# Editing a nanobody against a DUF1905 protein

The target is a DUF1905 domain-containing protein from Desulfobacteria.

Target sequence: MKLLEWEVSEDSYQEQINIPKEIRALAGEEGISTEVKQSAAVEILNLTTGESYTGRLAITGTHQLYLPVEIQKMLEGAGRIRIRLI

Starting nanobody, numbered sequentially along the chain: EVQLVESGGGLVQPGGSLRLSCAASGFTFSDYIMSWVRQAPGKGLEWIGTIFTDGSPAYNPSLKSLVTISRDNSKNTLYLQMNSLRAEDTATYYCAAIDSSDPFISRGNYDYWGQGTTVTVSS

The two are predicted to dock like this:
């Protein structure tokens, strides 16, 4: 069973993060929806500090996870983060 | 009463290996996300890694090649294996726990912390 996870490396994290096409395909195989106007259960981890969030986030735009400001603050200074669909 | 007790620290030569243990009691260990954090003398806390309830670990990229975190839920014990130790790995090593139902894990909001075990890497 493949893990539905990927890493992102950015200077700063704003309101949205893309869900990669290959992750969307794997999620579909596991029965996990990544459709726009729905939500996904996720785990987001700041790989510098070990701070994390687990919960449901809205899927907006062109298959992007919407990041509330509280999560954006958690990711300040991160550089690298890991995101997993659960 | 909840307790987290680290053990396995001590003096080790450069290049050596060491396994630390964190014995947990007073809570349902399998429901808790567990982390290792260290603090070198005169320095701030440095996150080493976290192991989630499903056994999936995540590591600080700067330490990933040196460490392995595992858990044994049947023994209520968290482990940290460290290899190729250097003088800069001298620190107090802490385990910390947070309920998996908590949506946020921050360094300052772990539910429980151990007292720490000291590792000294010196020839």

All structures and binding outcomes here are computational predictions, not measurements.

## Design 1

With D54Q/S56M/A58P, predicted affinity decreases sharply. In the parent sequence, CDR2 holds target R84 through a salt bridge from D54 and a hydrogen bond from S56, while A58 grazes target L45 and R82. The variant has no reliable pose, but losing both the charge and the hydroxyl plausibly loosens that hold.

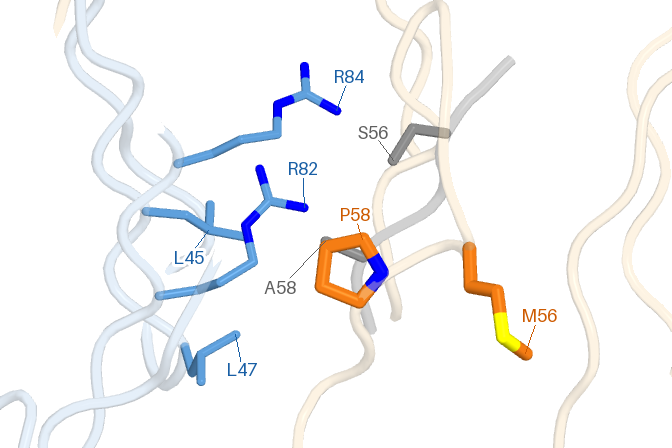
A58P and S56M near target L45, R82 and R84, with old side chains gray, new ones orange and target residues blue. The close-ups each come from a single predicted structure, whose polar contacts are dashed; the description keeps to bonds found in a majority of the models.

## Design 2

F52R/F104R/I105L is computed to be strongly unfavorable. F52 in CDR2 rests against target E43. In CDR3, F104 nestles among target Y53, E70, I71 and M74, and I105 pairs backbones with target S52. The new pose is uncertain, though burying arginine in the largely hydrophobic site of F104 could be costly.

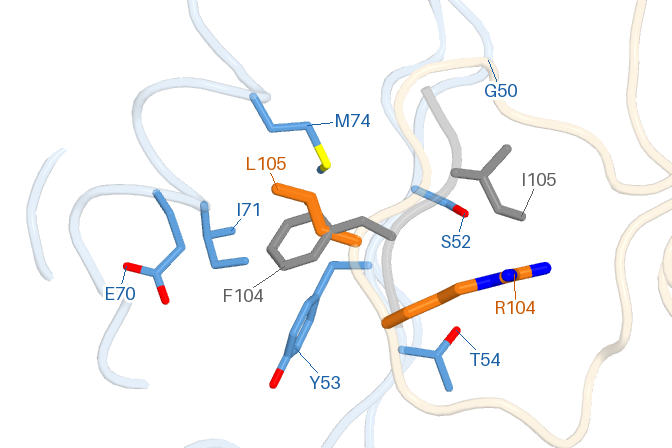
F104R and I105L near target S52, Y53, I71 and M74.

## Design 3

Predicted affinity decreases with D54S/F104Y/S106R. The edits remove the charge facing target R84, add a hydroxyl to the packed F104 ring and lengthen the side chain beside target E51. Without a dependable pose, their effects cannot be separated.

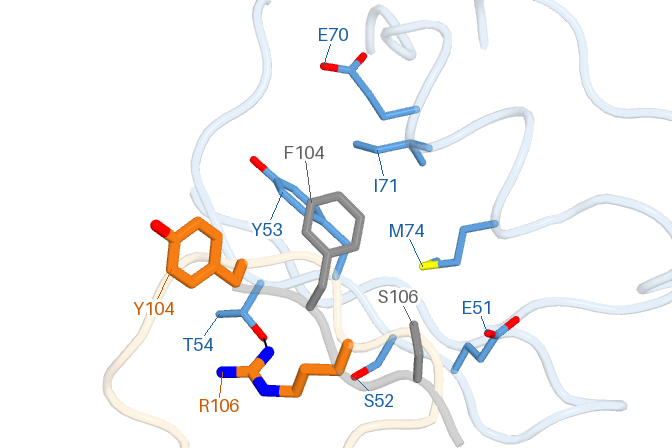
F104Y and S106R near target E51, Y53, E70 and M74.

## Design 4

D54T/F104I brings a large decrease in predicted affinity, and no clear binding mode emerges. Threonine cannot form a salt bridge with target R84, and branched isoleucine may fill the space between target Y53 and the neighboring helix less well than a flat ring.

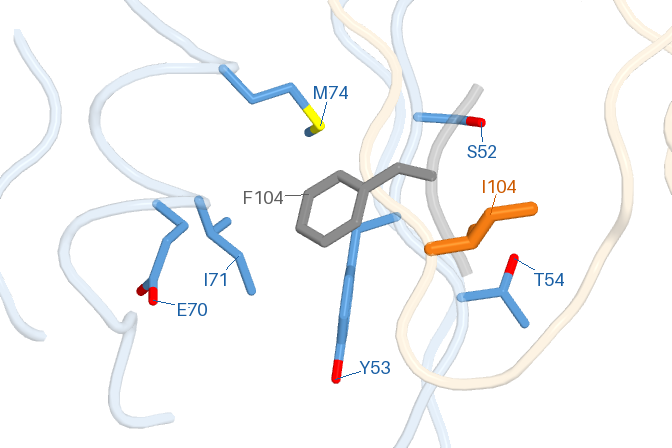
F104I near target Y53, E70, I71 and M74.

## Design 5

The CDR2 pair S56Y/A58G is computed to be highly unfavorable. A bulky ring replaces the serine that bonds to target R84, and the methyl group near target L45 and R82 disappears. The variant cannot be placed reliably, so its contacts offer no explanation.

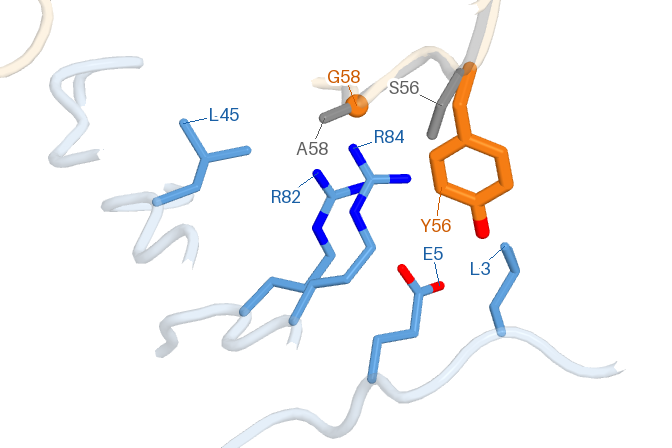
S56Y/A58G overlaid on the parent pose, near target E5, L45, R82 and R84.

## Design 6

For S56N/P57D/I105Y, predicted affinity decreases steeply. Originally, S56 bonds to target R84, P57 brushes target R82 and I105 lies along target S52. Removing proline might loosen CDR2, and tyrosine might crowd CDR3, but the new arrangement is unresolved.

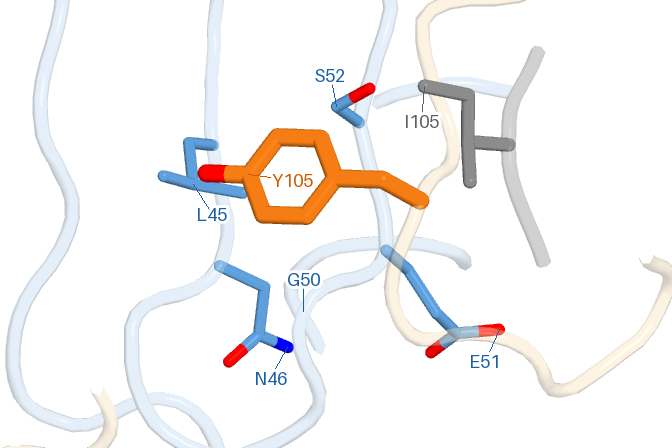
I105Y overlaid on the parent pose, near target G50, E51 and S52.

## Design 7

P103T/F104M is computed to be unfavorable. Both original CDR3 residues lean on target Y53, and P103 also shares a backbone hydrogen bond with target T54. No trustworthy pose results; exchanging two rings for more flexible residues may blur this fit.

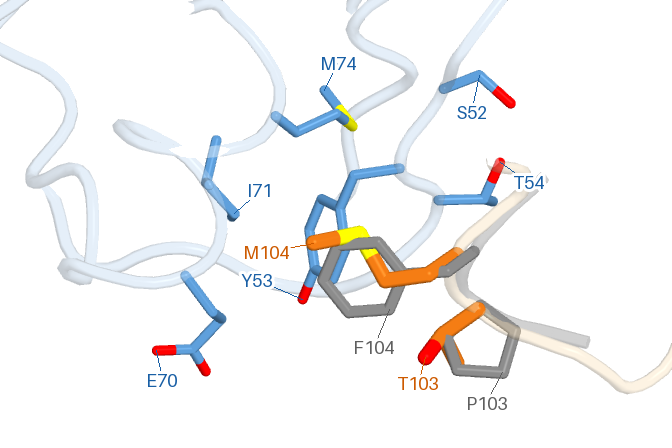
P103T/F104M near target Y53, T54, I71 and M74.

## Design 8

With I105L/S106K/R107Y, predicted affinity decreases. In the parent sequence, this CDR3 stretch follows target S52 and E51, with R107 only skimming target T49 and E51. The variant's contacts are too uncertain to show which edit matters.

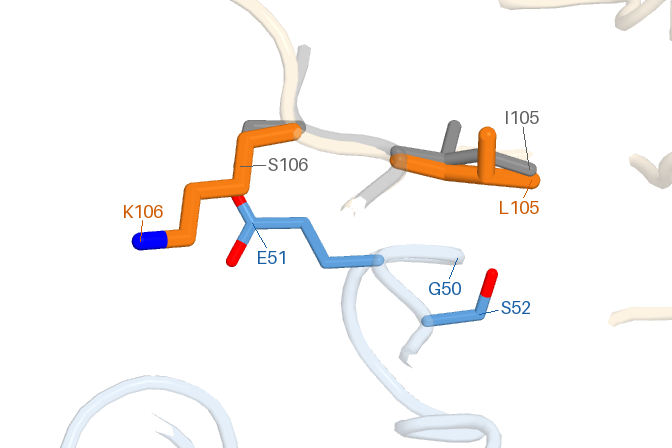
I105L and S106K near target G50, E51 and S52.

## Design 9

The single edit G55E decreases predicted affinity. G55 has no lasting target contact and the variant has no settled pose, so contacts do not explain the loss. Glycine may allow a CDR2 turn that glutamate adopts less readily.

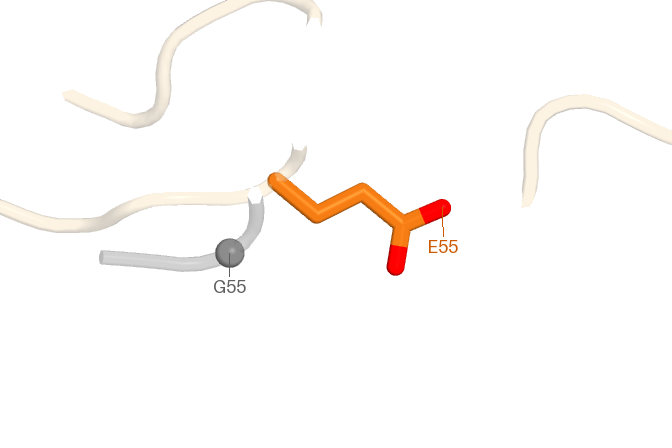
G55E, with no target residue close enough to be drawn.

## Design 10

P103T/I105V comes out as unfavorable in the calculation. T103 still touches target Y53 and bonds to the backbone of target T54, while V105 keeps both the packing and the backbone bond with target S52. These unchanged contacts leave the decrease unexplained, and the starting nanobody remains the parent sequence.

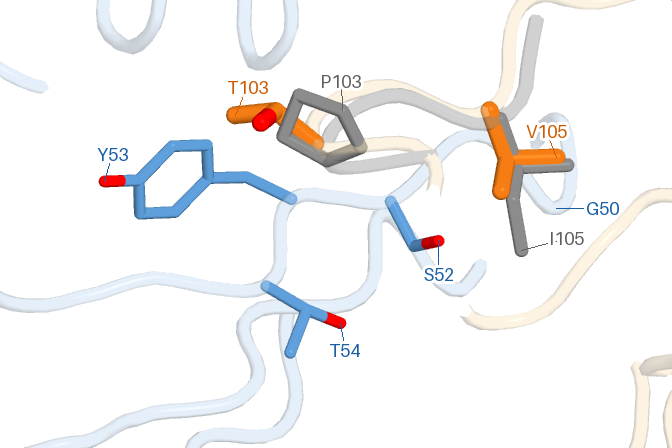
P103T/I105V near target S52, Y53 and T54.

## Design 11

Predicted affinity increases with S56Y/P103Q/I105V, which becomes the parent sequence. Y56 trades serine's hydrogen bond to target R84 for one to target E5, and lies against target E5, R82 and R84. Q103 preserves proline's contacts, while V105 keeps the backbone bond to target S52 but loses the packing.

Aromatic rings sit well against arginines, so Y56 is a plausible contributor. However, the three edits arrive together, and design 5 shows that S56Y does not guarantee a gain.

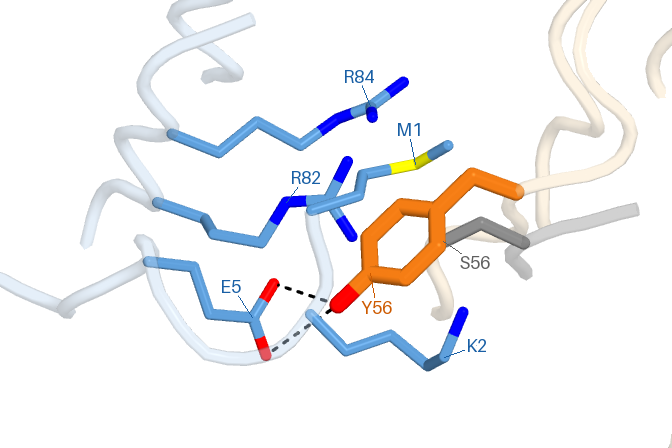
S56Y near target E5, R82 and R84.

## Design 12

A58G is computed to be favorable and is carried forward. A58 sits against target L45, whereas G58 only grazes target L45 and R82, so added contact is not the explanation. Glycine may let CDR2 settle differently. The edits of design 5 are now both present, suggesting that their effect depends on the accompanying CDR3 residues.

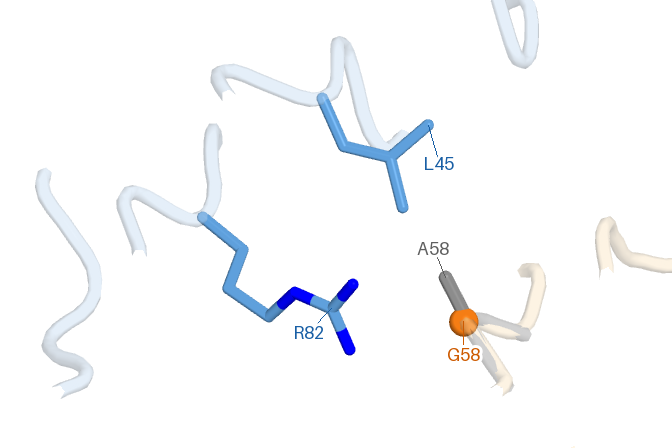
A58G near target L45 and R82.

## Design 13

Y56D greatly decreases predicted affinity. Aspartate forms salt bridges with target R82 and R84, but gives up the ring and the hydrogen bond to target E5, and brings negative charge close to target E5 and E43. Repulsion and lost packing probably outweigh the new bridges: a charge must suit all its neighbors.

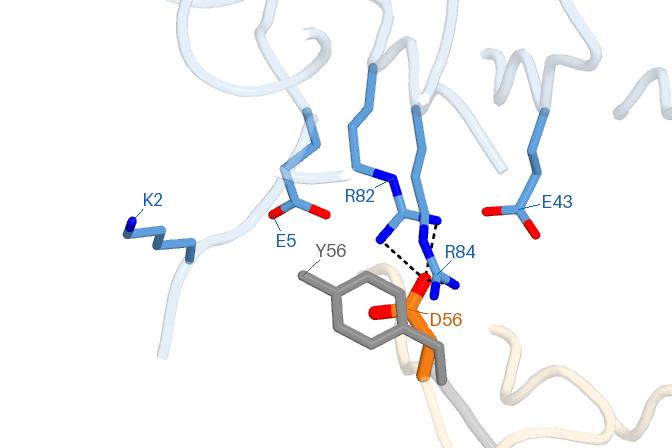
Y56D near target E5, E43, R82 and R84.

## Design 14

Y56W/Y59T is computed to be strongly unfavorable and yields no convincing pose. Tryptophan is larger than tyrosine and lacks its hydroxyl, which may spoil the fit at target E5. Y59 makes only glancing contact with target L47, but could help support CDR2.

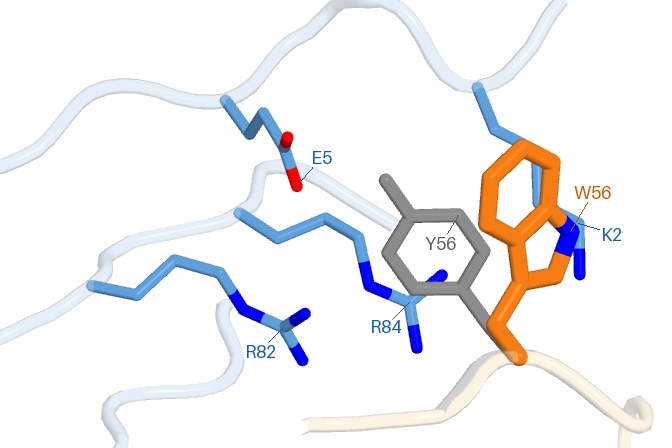
Y56W overlaid on the parent pose, near target E5, R82 and R84.

## Design 15

With D54Q alone, predicted affinity decreases. The salt bridge to target R84 vanishes, and neutral glutamine finds no steady partner. This isolated edit supports a role for negative charge here, consistent with the losses in designs 1, 3 and 4.

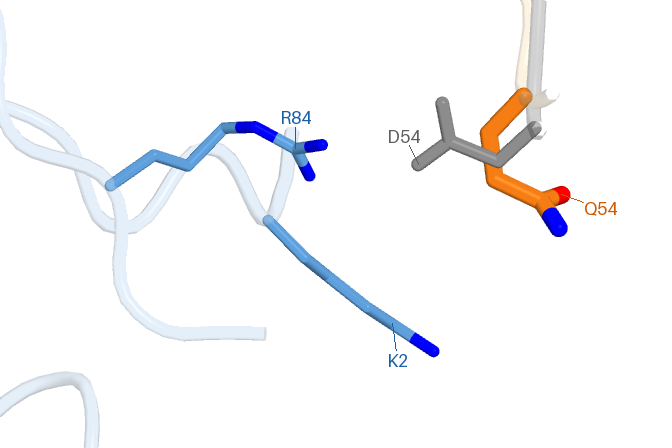
D54Q near target K2 and R84.

## Design 16

Predicted affinity decreases sharply for D54W/Q103T/R107Y. W54 rests on target R84 without a salt bridge, T103 retains glutamine's contacts, and Y107 stays at the margin. The unedited F52 also loses a contact with target S52 present in the parent sequence. The missing charge probably accounts for part of the drop.

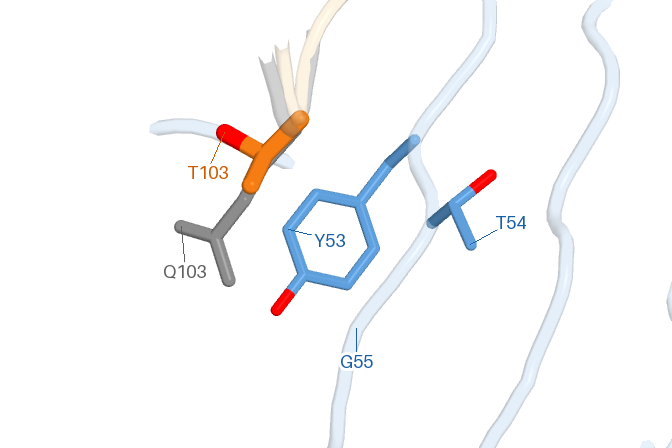
Q103T near target Y53, T54 and G55.

## Design 17

F52I/Y56N/P57M is computed to be very unfavorable. In the parent sequence, F52 meets target E43 and S52, Y56 covers target E5, R82 and R84, and the P57 backbone bonds to target R82. The variant's placement is doubtful, but removing two aromatic rings and a proline could cost both packing and rigidity.

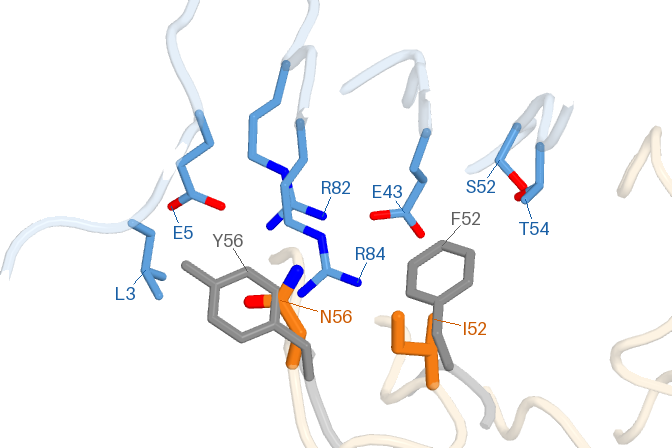
F52I and Y56N near target E5, E43, S52, R82 and R84.

## Design 18

Y59L/V105A causes a large decrease in predicted affinity, with no well-defined pose. Y59 hardly reaches target L47, and V105 bonds to target S52 through backbone atoms that alanine also has. Direct contacts therefore explain little; either side chain may help shape the binder's loops.

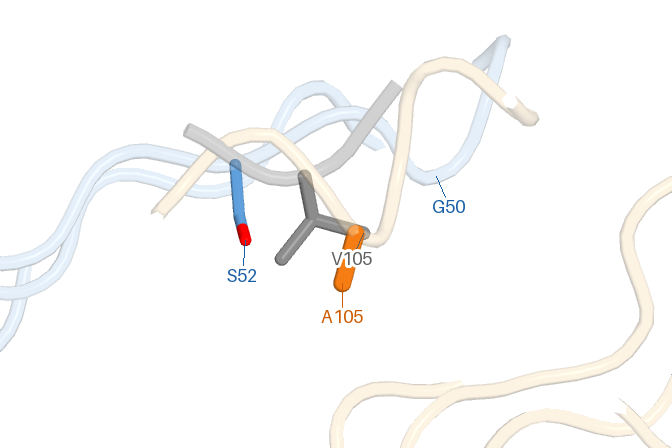
V105A overlaid on the parent pose, near target G50 and S52.

## Design 19

With D102H/S106R, predicted affinity increases, and both edits are kept. CDR3 position 102 has no persistent target contact before or after. R106 lies against target E51 as serine did, and the unedited R107 gains a backbone hydrogen bond to that glutamate. Removing an acid and adding an arginine makes the loop more positive, which may suit target E51, though neither edit is tested alone.

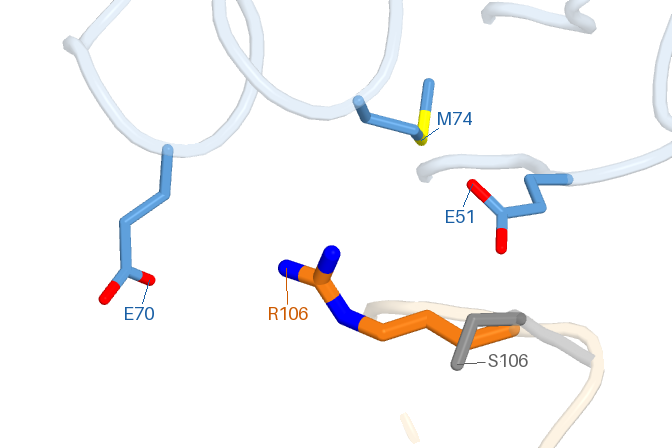
S106R near target E51, E70 and M74.

## The highest-ranked sequence

Design 19 leads the series, with predicted affinity far above that of the start and a confidently modelled interface. It carries S56Y/A58G/D102H/P103Q/I105V/S106R.

Final sequence: EVQLVESGGGLVQPGGSLRLSCAASGFTFSDYIMSWVRQAPGKGLEWIGTIFTDGYPGYNPSLKSLVTISRDNSKNTLYLQMNSLRAEDTATYYCAAIDSSHQFVRRGNYDYWGQGTTVTVSS

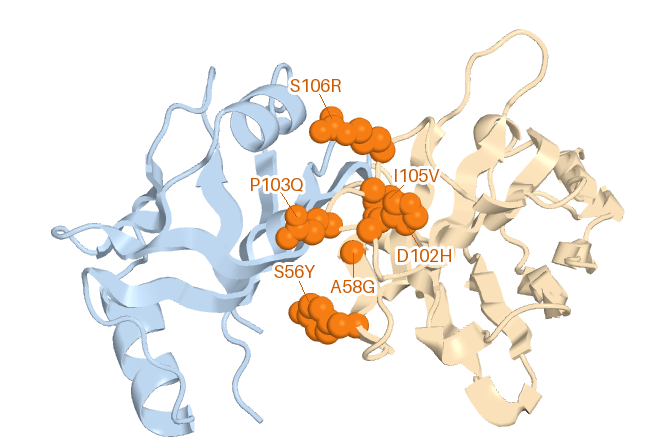
The final complex, with the target pale blue, the binder pale orange and side chains that differ from the start as orange spheres.

## What this target wants from a binder

In CDR2, the predictions favor an acid at 54 to pair with target R84, and tyrosine at 56 to bond with target E5 and cover target L3, R82 and R84. Glycine is preferred over glutamate at 55 and, in the later background, over alanine at 58. F52 adds packing and P57 a backbone bond. Framework residues W47 and P61, never edited, supply nonpolar contact around target L47.

In CDR3, the favored designs keep F104 against target Y53 and the helix bearing E70, I71 and M74. Every design replacing it ranks lower, though each includes other edits. Positions 103 and 105 form backbone bonds with target T54 and S52 and can accommodate glutamine and valine. Arginines at 106 and 107 face target E51, with R107 forming a salt bridge.

The predictions argue against neutralizing D54, placing an acid at 56 and, less directly, replacing the rings of F52, Y59 or F104. They also favor judging edits in context, since the same pair can lower predicted affinity in one sequence and belong to the best design in another.